The target is bacterial holo-[acyl-carrier-protein] synthase.

Target sequence: MKGIGIDIVEIGRIKKIYNLYPQKFRTRIFTQEELSYCDRKSNPFPHLAVRFAAKEAVAKALGSGIRGISWKEIEVKKGEKGEVNINLGENARRLAENLGINKIMLSLSHSREYAVAQAIALNGGDKD

Starting nanobody, numbered sequentially along the chain: EVQLVESGGGLVQAGGSLRLSCVASGIIISKEALAWYRQPPGNERDWVATINPKGTYYADSVKGRFTVSRDNAKNTLYLQMNSLEPEDTATYYCWDSIKVIWGQGTLVTVSS

Co-folded model of the target and the binder:
């Protein structure tokens, strides 16, 4: 295990920021694929909030080297079977490789008021 | 400056077909994530279909019956609706997910 990060976010705060700055909030934080997924939900805010928390958790797990890398380079993807994965953009991927990280595990959950995410950065399946 | 204008709504019998159009100005439709939503009478707006550069996506309730497409030369988004049922009765809206811009809506009424 090379790093761990956790983040918790108030869903109401995400909704408030979105309502004040909808274009900036959406385009600076989320990819088009993340937005397409969340917008398909009857209530998108828990899903946006948990993805925001996921990006923060992954950033913490990768450490200070993530500074200056776009939030959009940490993309939360839903697989065909409902599994949740991280897709790293070019600069974030290069950082992870330089740290010896080849896998990031992610767990997400939300209640009515809070979204939480945990990320675990792991080094390769070949030991050492 | 950015505008989305829907058309093609109307009254149709159950089992029938209808094609909605959404003409866009101020954006390049091929580069955007665009969606159709519908608002049944007295209910909240529901997602119907999305098209973005990666593909097309559909709500389970319309999968196999509705097709979203675009004509880049006309900068127009389409929704082909087949096998319409009374539950498809709603005002249909075109939406740009990035600009956060809605069209005015077009009413579809499916009679039984």
């Amino acid at each position: 295990m090379k790093g761990i990060g956790i983040d918790i976010v108030e869903i109401g705060r995400i909704k408030k920021i979105y309502n004040l700055y909808p274009q900036k909030f959406r385009t600076r934080i989320f990819t088009q694929e993340e937005l397409s997924y969340c917008d398909r939900k009857s209530n998108p805010f828990p899903h946006l909030a948990v993805r925001f928390a996921a990006k923060e958790a992954v950033a913490k797990a990768l450490g200070s080297g993530i500074r200056g890398i776009s939030w959009k380079e940490i993309e939360v993807k839903k697989g065909e079977k409902g599994e949740v994965n991280i897709n790293l953009g070019e600069n974030a991927r290069r950082l992870a490789e330089n740290l010896g990280i080849n896998k990031i595990m992610l767990s997400l959950s939300h209640s009515r008021e809070y979204a939480v995410a945990q990320a675990i950065a792991l080094n390769g399946g070949d030991k050492d | 400056e950015v505008q989305l204008v829907e058309s093609g709504g109307g009254l149709v019998q159950a089992g029938g077909s209808l094609r909605l159009s959404c003409v866009a100005s101020g954006i390049i439709i091929s580069k955007e994530a665009l969606a159709w939503y519908r608002q049944p009478p007295g209910n909240e707006r529901d997602w119907v279909a999305t098209i973005n550069p990666k593909g097309t996506y559909y709500a389970d309730s319309v999968k196999g019956r509705f097709t979203v497409s675009r004509d880049n030369a006309k900068n127009t988004l389409y929704l082909q609706m087949n096998s319409l049922e009374p539950e498809d009765t709603a005002t249909y809206y075109c939406w740009d997910s990035i600009k956060v811009i809605w069209g005015q809506g077009t009413l579809v009424t499916v009679s039984s």

All structures and binding effects here are predicted by computation, not measured in a laboratory.

What happens when the binder takes A33V in CDR1, N52T in CDR2 and S97R in CDR3? A33 grazes target Q32 and S36, N52 hydrogen-bonds to target E33 and S36, and S97 makes a backbone hydrogen bond to target R26.

Prediction: The mutant is inferior by the score and is discarded. It has no reliable pose. An arginine near target R26 could be repelled, but no change is tested alone.

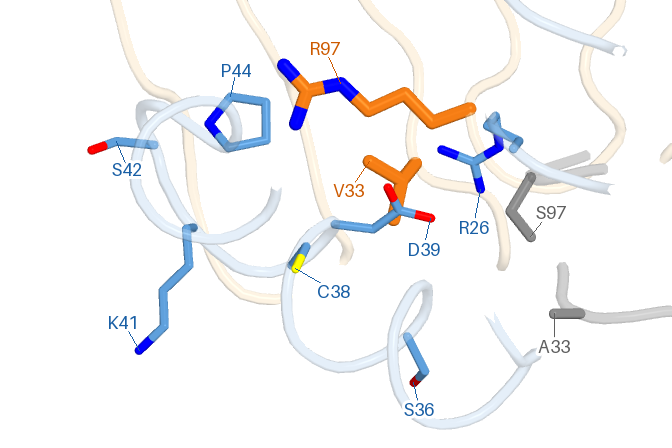
Binder S97R and A33V near target R26, S36 and D39, with old side chains gray, new ones orange and target residues blue. Throughout, dashed lines are the polar contacts of just the one model drawn; a bond that most other predictions lack is treated as absent in the text.

How does the starting binder respond to T50Y, N52T and K99T? In CDR2, T50 only brushes target S36, while N52 bonds to target E33 and S36. In CDR3, K99 skims target Q23.

Prediction: The modelled interaction gets stronger, and this becomes the parent sequence. Y50 lies against target S36, D39 and R40 and hydrogen-bonds to D39, while T52 and T99 make only faint contact. The larger ring probably fills unused space, though the gain belongs to the changes together.

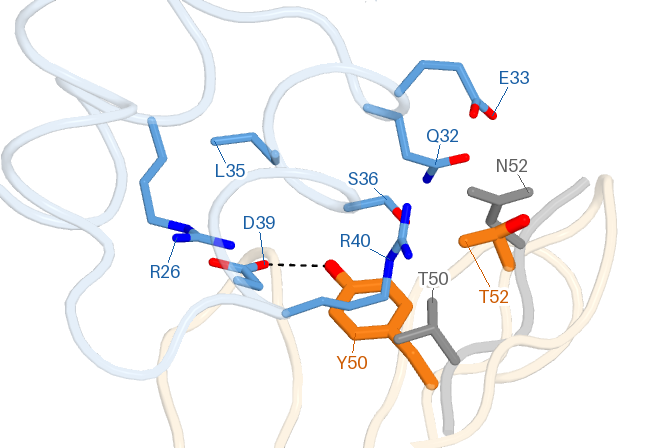
Binder T50Y and N52T beside target E33, S36, D39 and R40.

What follows from Y50L with T99A? Binder Y50 covers target S36, D39 and R40, and T99 hardly reaches target Q23.

Prediction: A much weaker binder is expected, so the parent stays. The mutant cannot be placed with confidence. Leucine lacks both ring and hydroxyl, making it the likelier cause.

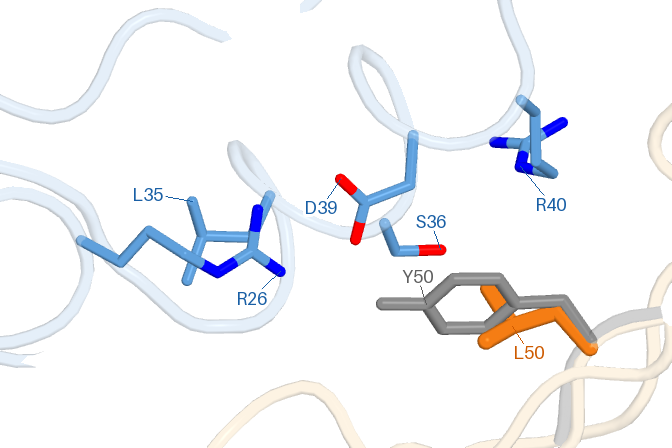
Binder Y50L overlaid on the parent's pose, near target S36, D39 and R40.

How do Y50F and Y57H fare in CDR2? Binder Y50 hydrogen-bonds to target D39, and both tyrosines rest against target R40.

Prediction: By the score, this mutant is far inferior. No dependable pose emerges. Phenylalanine cannot make the bond to D39 and histidine is more polar than tyrosine, so either might be responsible.

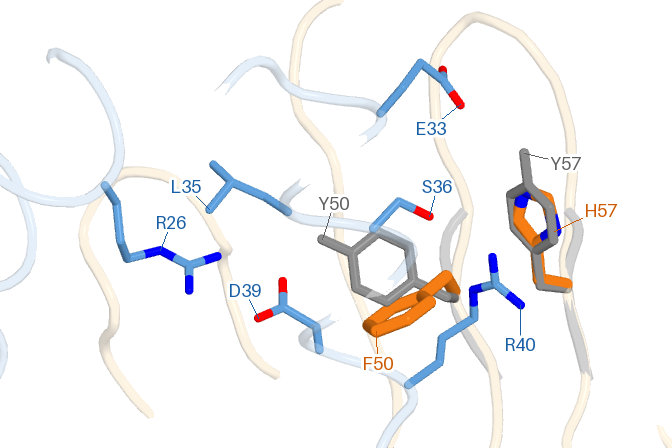
Binder Y50F and Y57H overlaid on the parent's pose, near target D39 and R40.

What is the effect of K54H in CDR2 with V100A in CDR3? Binder K54 leans on target E33, and V100 on target P22.

Prediction: The modelled interaction weakens sharply. With the pose uncertain, the loss could reflect less positive charge near E33, less nonpolar surface against P22, or both.

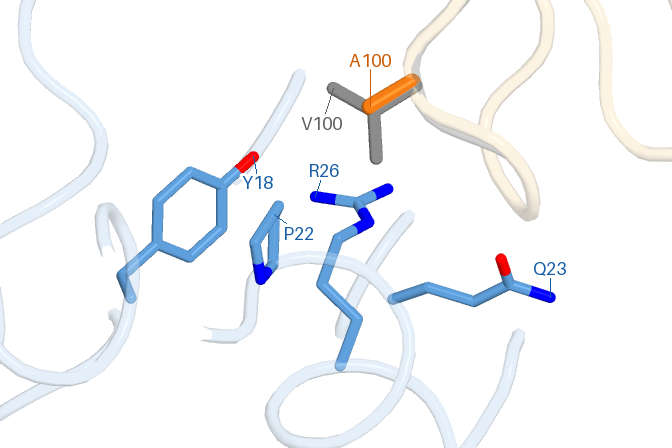
Binder V100A overlaid on the parent's pose, near target P22 and Q23.

Suppose the changes are K54E and S97T. Binder K54 touches target E33, and S97 hydrogen-bonds to target R26 through backbone and side chain. What results?

Prediction: This is expected to be a far weaker binder, and it has no convincing pose. Glutamate may repel E33, and threonine's extra methyl may crowd R26.

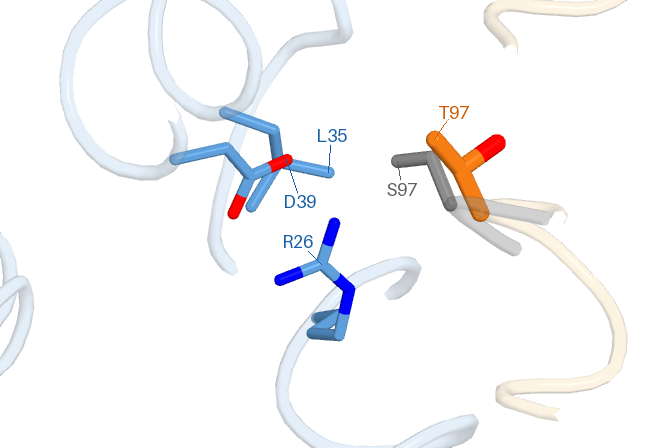
Binder S97T overlaid on the parent's pose, near target R26, L35 and D39.

What does Y57D do alone, replacing a binder ring that lies against target R40?

Prediction: The mutant is greatly inferior by the score, and the parent stands. Its pose is unresolved. Aspartate might have paired with R40, but it probably gives up useful nonpolar contact and brings negative charge near target E33.

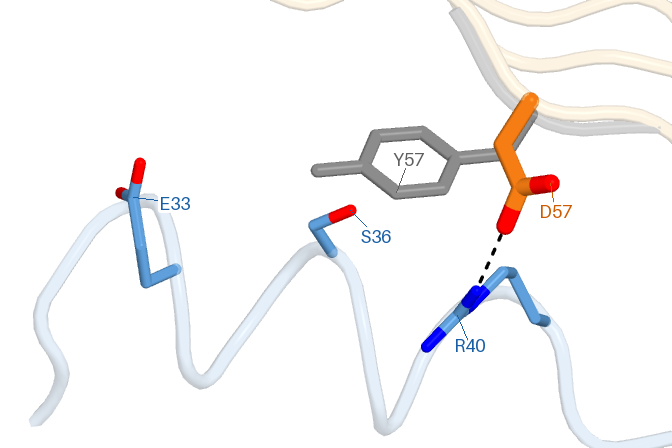
Binder Y57D near target E33, S36 and R40.

How does the binder take A33P in CDR1 with P53E in CDR2? A33 sits against target Q32, which P53 only grazes.

Prediction: A stronger binder is expected, and both changes enter the parent sequence. P33 keeps the contact with Q32, while E53 now presses against it and adds a backbone hydrogen bond. Removing proline at 53 frees a backbone NH, and adding it at 33 may steady the binder. Their shares cannot be separated.

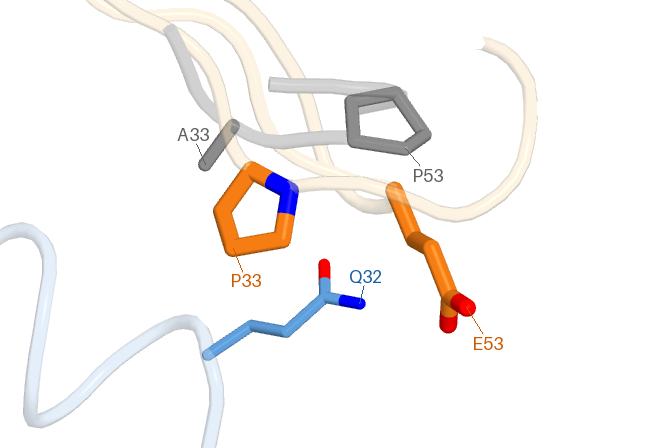
Binder A33P and P53E around target Q32.

What comes of Y50S, T52R and W95Q? Binder Y50 spans target S36, D39 and R40, T52 now hydrogen-bonds to target E33, and W95 in CDR3 lies against D39.

Prediction: The modelled interaction becomes much weaker. No pose is trustworthy. Losing both aromatic rings plausibly strips away packing, and arginine may be too bulky at 52.

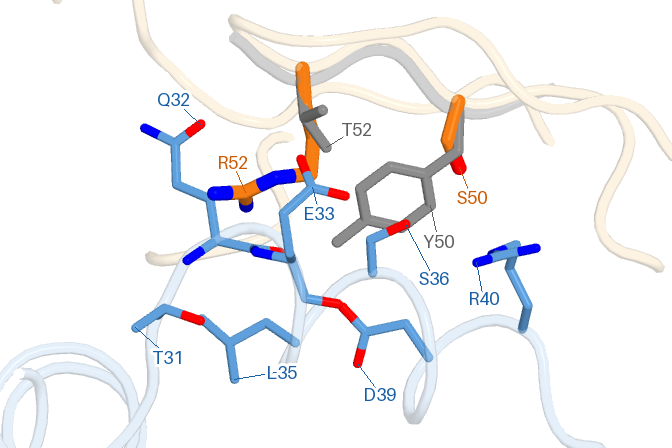
Binder T52R and Y50S overlaid on the parent's pose, near target E33, S36, D39 and R40.

Where do Y50T, S97G and T99R lead? Binder Y50 and S97 both hydrogen-bond to target D39, S97 also bonds to target R26, and T99 brushes target Q23.

Prediction: The score marks this mutant as far inferior. It lacks a credible pose, perhaps because the tyrosine ring and serine hydroxyl disappear together.

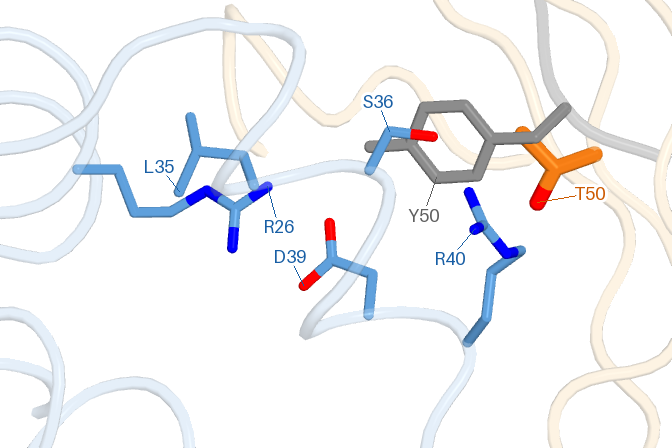
Binder Y50T near target S36, D39 and R40.

What about K31L in CDR1 with Y57F? Binder K31 bonds to target Q32 through its backbone. Y57 rests on target R40 and, in this parent, hydrogen-bonds to target E33.

Prediction: Much weaker binding is expected. The pose is uncertain, and the old contacts do not settle why: leucine retains the backbone, and phenylalanine loses only a hydroxyl.

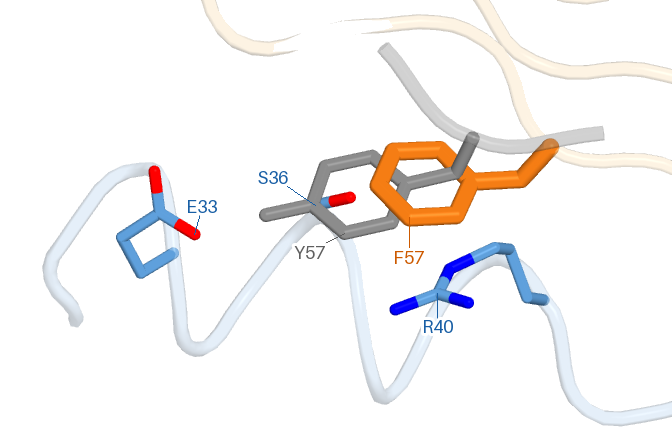
Binder Y57F near target E33, S36 and R40.

What does Y50T do by itself, replacing the binder's ring against target S36, D39 and R40?

Prediction: The modelled interaction is far weaker. T50 just skims S36 and R40, and the bond to D39 is gone. This isolates tyrosine's value and suggests that threonine is too short for the gap.

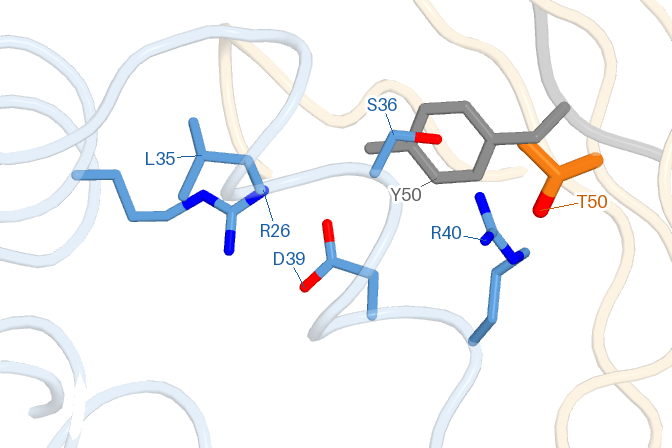
Binder Y50T beside target S36, D39 and R40.

How does K31Y fare alone, where the binder's backbone hydrogen-bonds to target Q32?

Prediction: The mutant is about level with the parent by the score, and K31 is kept. Y31 makes the same backbone bond, so the side chain appears to contribute little directly.

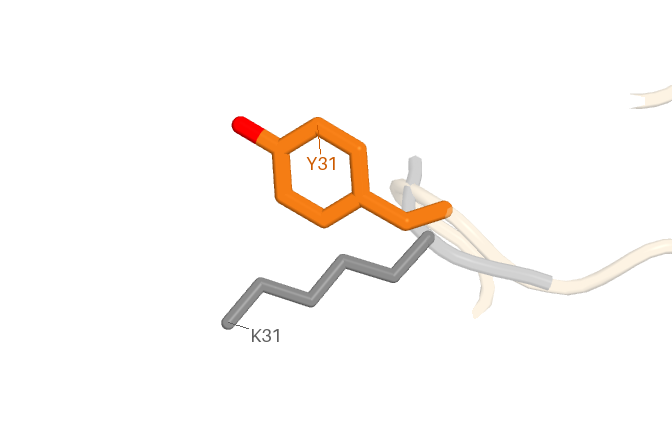
Binder K31Y, with no target residue close enough to be drawn.

What happens with P33T, at a binder position that touches target Q32?

Prediction: The mutant is expected to bind far more weakly and is set aside. It has no reliable pose. Since alanine served in earlier parents, threonine's branched, polar side chain may fit poorly here.

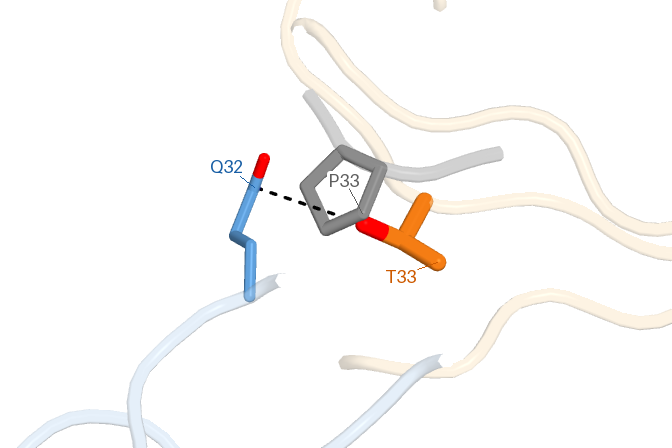
Binder P33T next to target Q32.

What does Y57V bring? Binder Y57 hydrogen-bonds to target E33 and lies against target R40.

Prediction: This mutant is superior by the score and becomes the parent sequence. V57 still packs against R40, although the bond to E33 goes, as does binder S97's bond to target D39. The contacts do not explain the gain, but a compact nonpolar group seems sufficient beside R40.

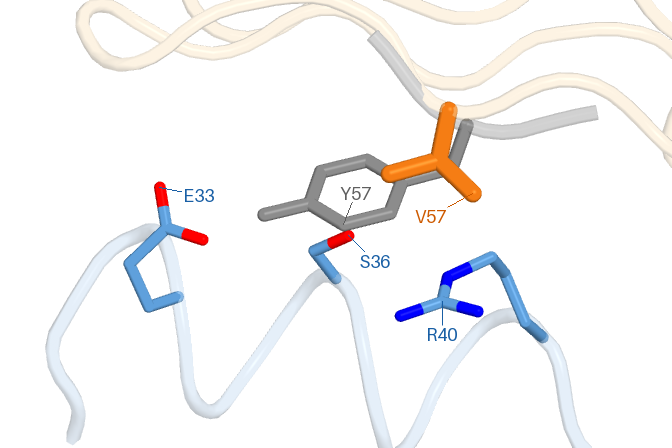
Binder Y57V near target E33, S36 and R40.

How does Y50E compare, when binder Y50 covers target S36, D39 and R40 and bonds to D39?

Prediction: The modelled interaction gets weaker, so Y50 stays. E50 forms a salt bridge with R40, binder K54 gains one with target E33, and binder V100 meets target P22. However, binder T52 loses its hold on target Q32 and E33. The new charge pairs apparently cannot repay the lost packing and hydrogen bonds.

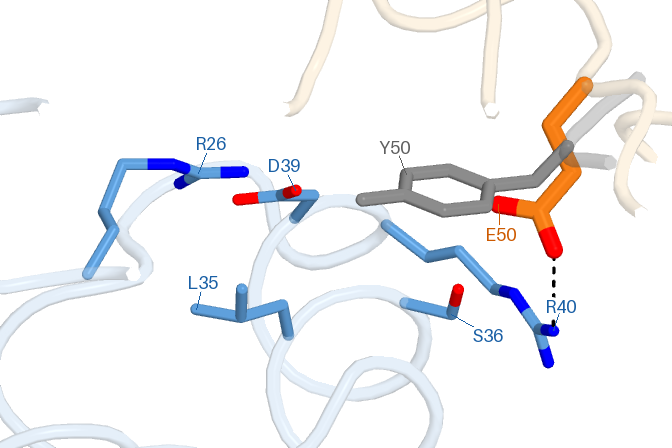
Binder Y50E near target S36, D39 and R40.

What results from Y50H with I98S in CDR3? Binder Y50 lies across target S36, D39 and R40, and I98 rests on target Q23 and T27.

Prediction: A far weaker binder is expected. No pose can be trusted. Both replacements are smaller and more polar, so either patch may lose its packing.

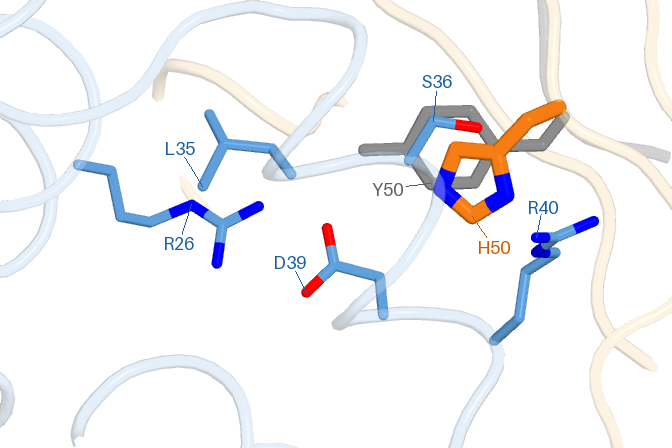
Binder Y50H near target S36, D39 and R40.

What does V57S do to the binder, whose valine sits against target R40?

Prediction: The mutant is far inferior by the score and is not kept. S57 scarcely reaches R40, binder Y50 loses its packing there, and binder T52 stops packing against target Q32 and E33, though binder V100 gains contact with target P22. Nonpolar bulk at 57 seems to support the neighboring contacts.

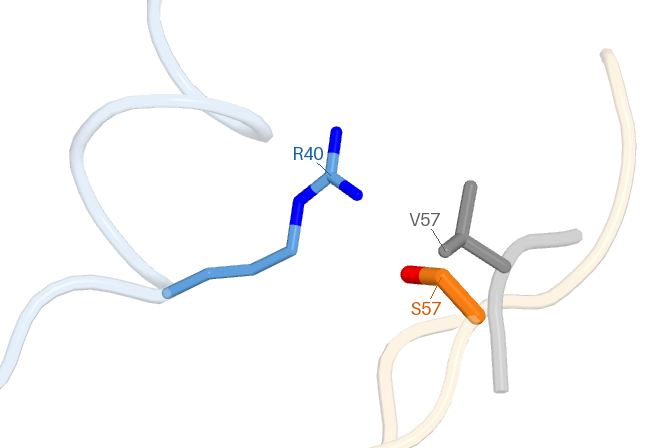
Binder V57S beside target R40.

The best design carries A33P, T50Y, N52T, P53E, Y57V and K99T. It is far superior to the start by the score, and its predicted interface is moderately confident.

Final sequence: EVQLVESGGGLVQAGGSLRLSCVASGIIISKEPLAWYRQPPGNERDWVAYITEKGTVYADSVKGRFTVSRDNAKNTLYLQMNSLEPEDTATYYCWDSITVIWGQGTLVTVSS

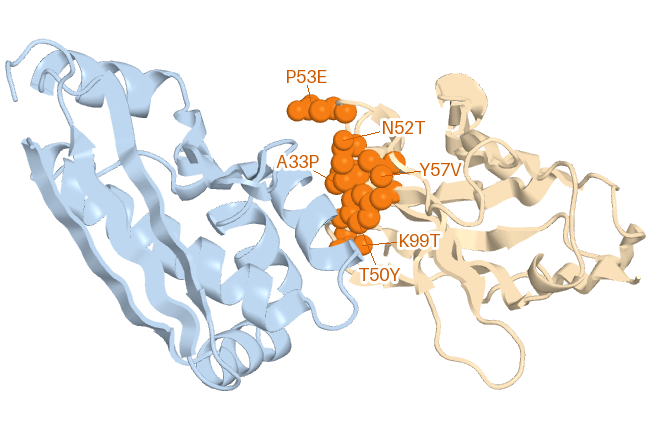
The whole final complex, with the target pale blue, the binder pale orange and side chains that differ from the start as orange spheres.

The predictions favor a binder that covers the target's helical surface around S36, D39 and R40. Tyrosine at binder position 50 does this best among the residues tried, combining broad packing with a hydrogen bond to D39. Beside target R40, binder W47 adds packing, and position 57 does best with nonpolar valine.

Around target Q32 and E33, the favored arrangement has binder P33, T52, E53 and K54, with backbone bonds from positions 31 and 53. Position 31 accepts lysine or tyrosine. In CDR3, W95 packs against target R26 and D39, S97 hydrogen-bonds to R26, and I98 covers target Q23 and T27, though none of these was changed alone.

The predictions disfavor threonine or glutamate at binder position 50, aspartate or serine at 57, and threonine at 33. Although the target surface is rich in charges, trading packing near R40 for an opposite charge gives a weaker modelled interaction.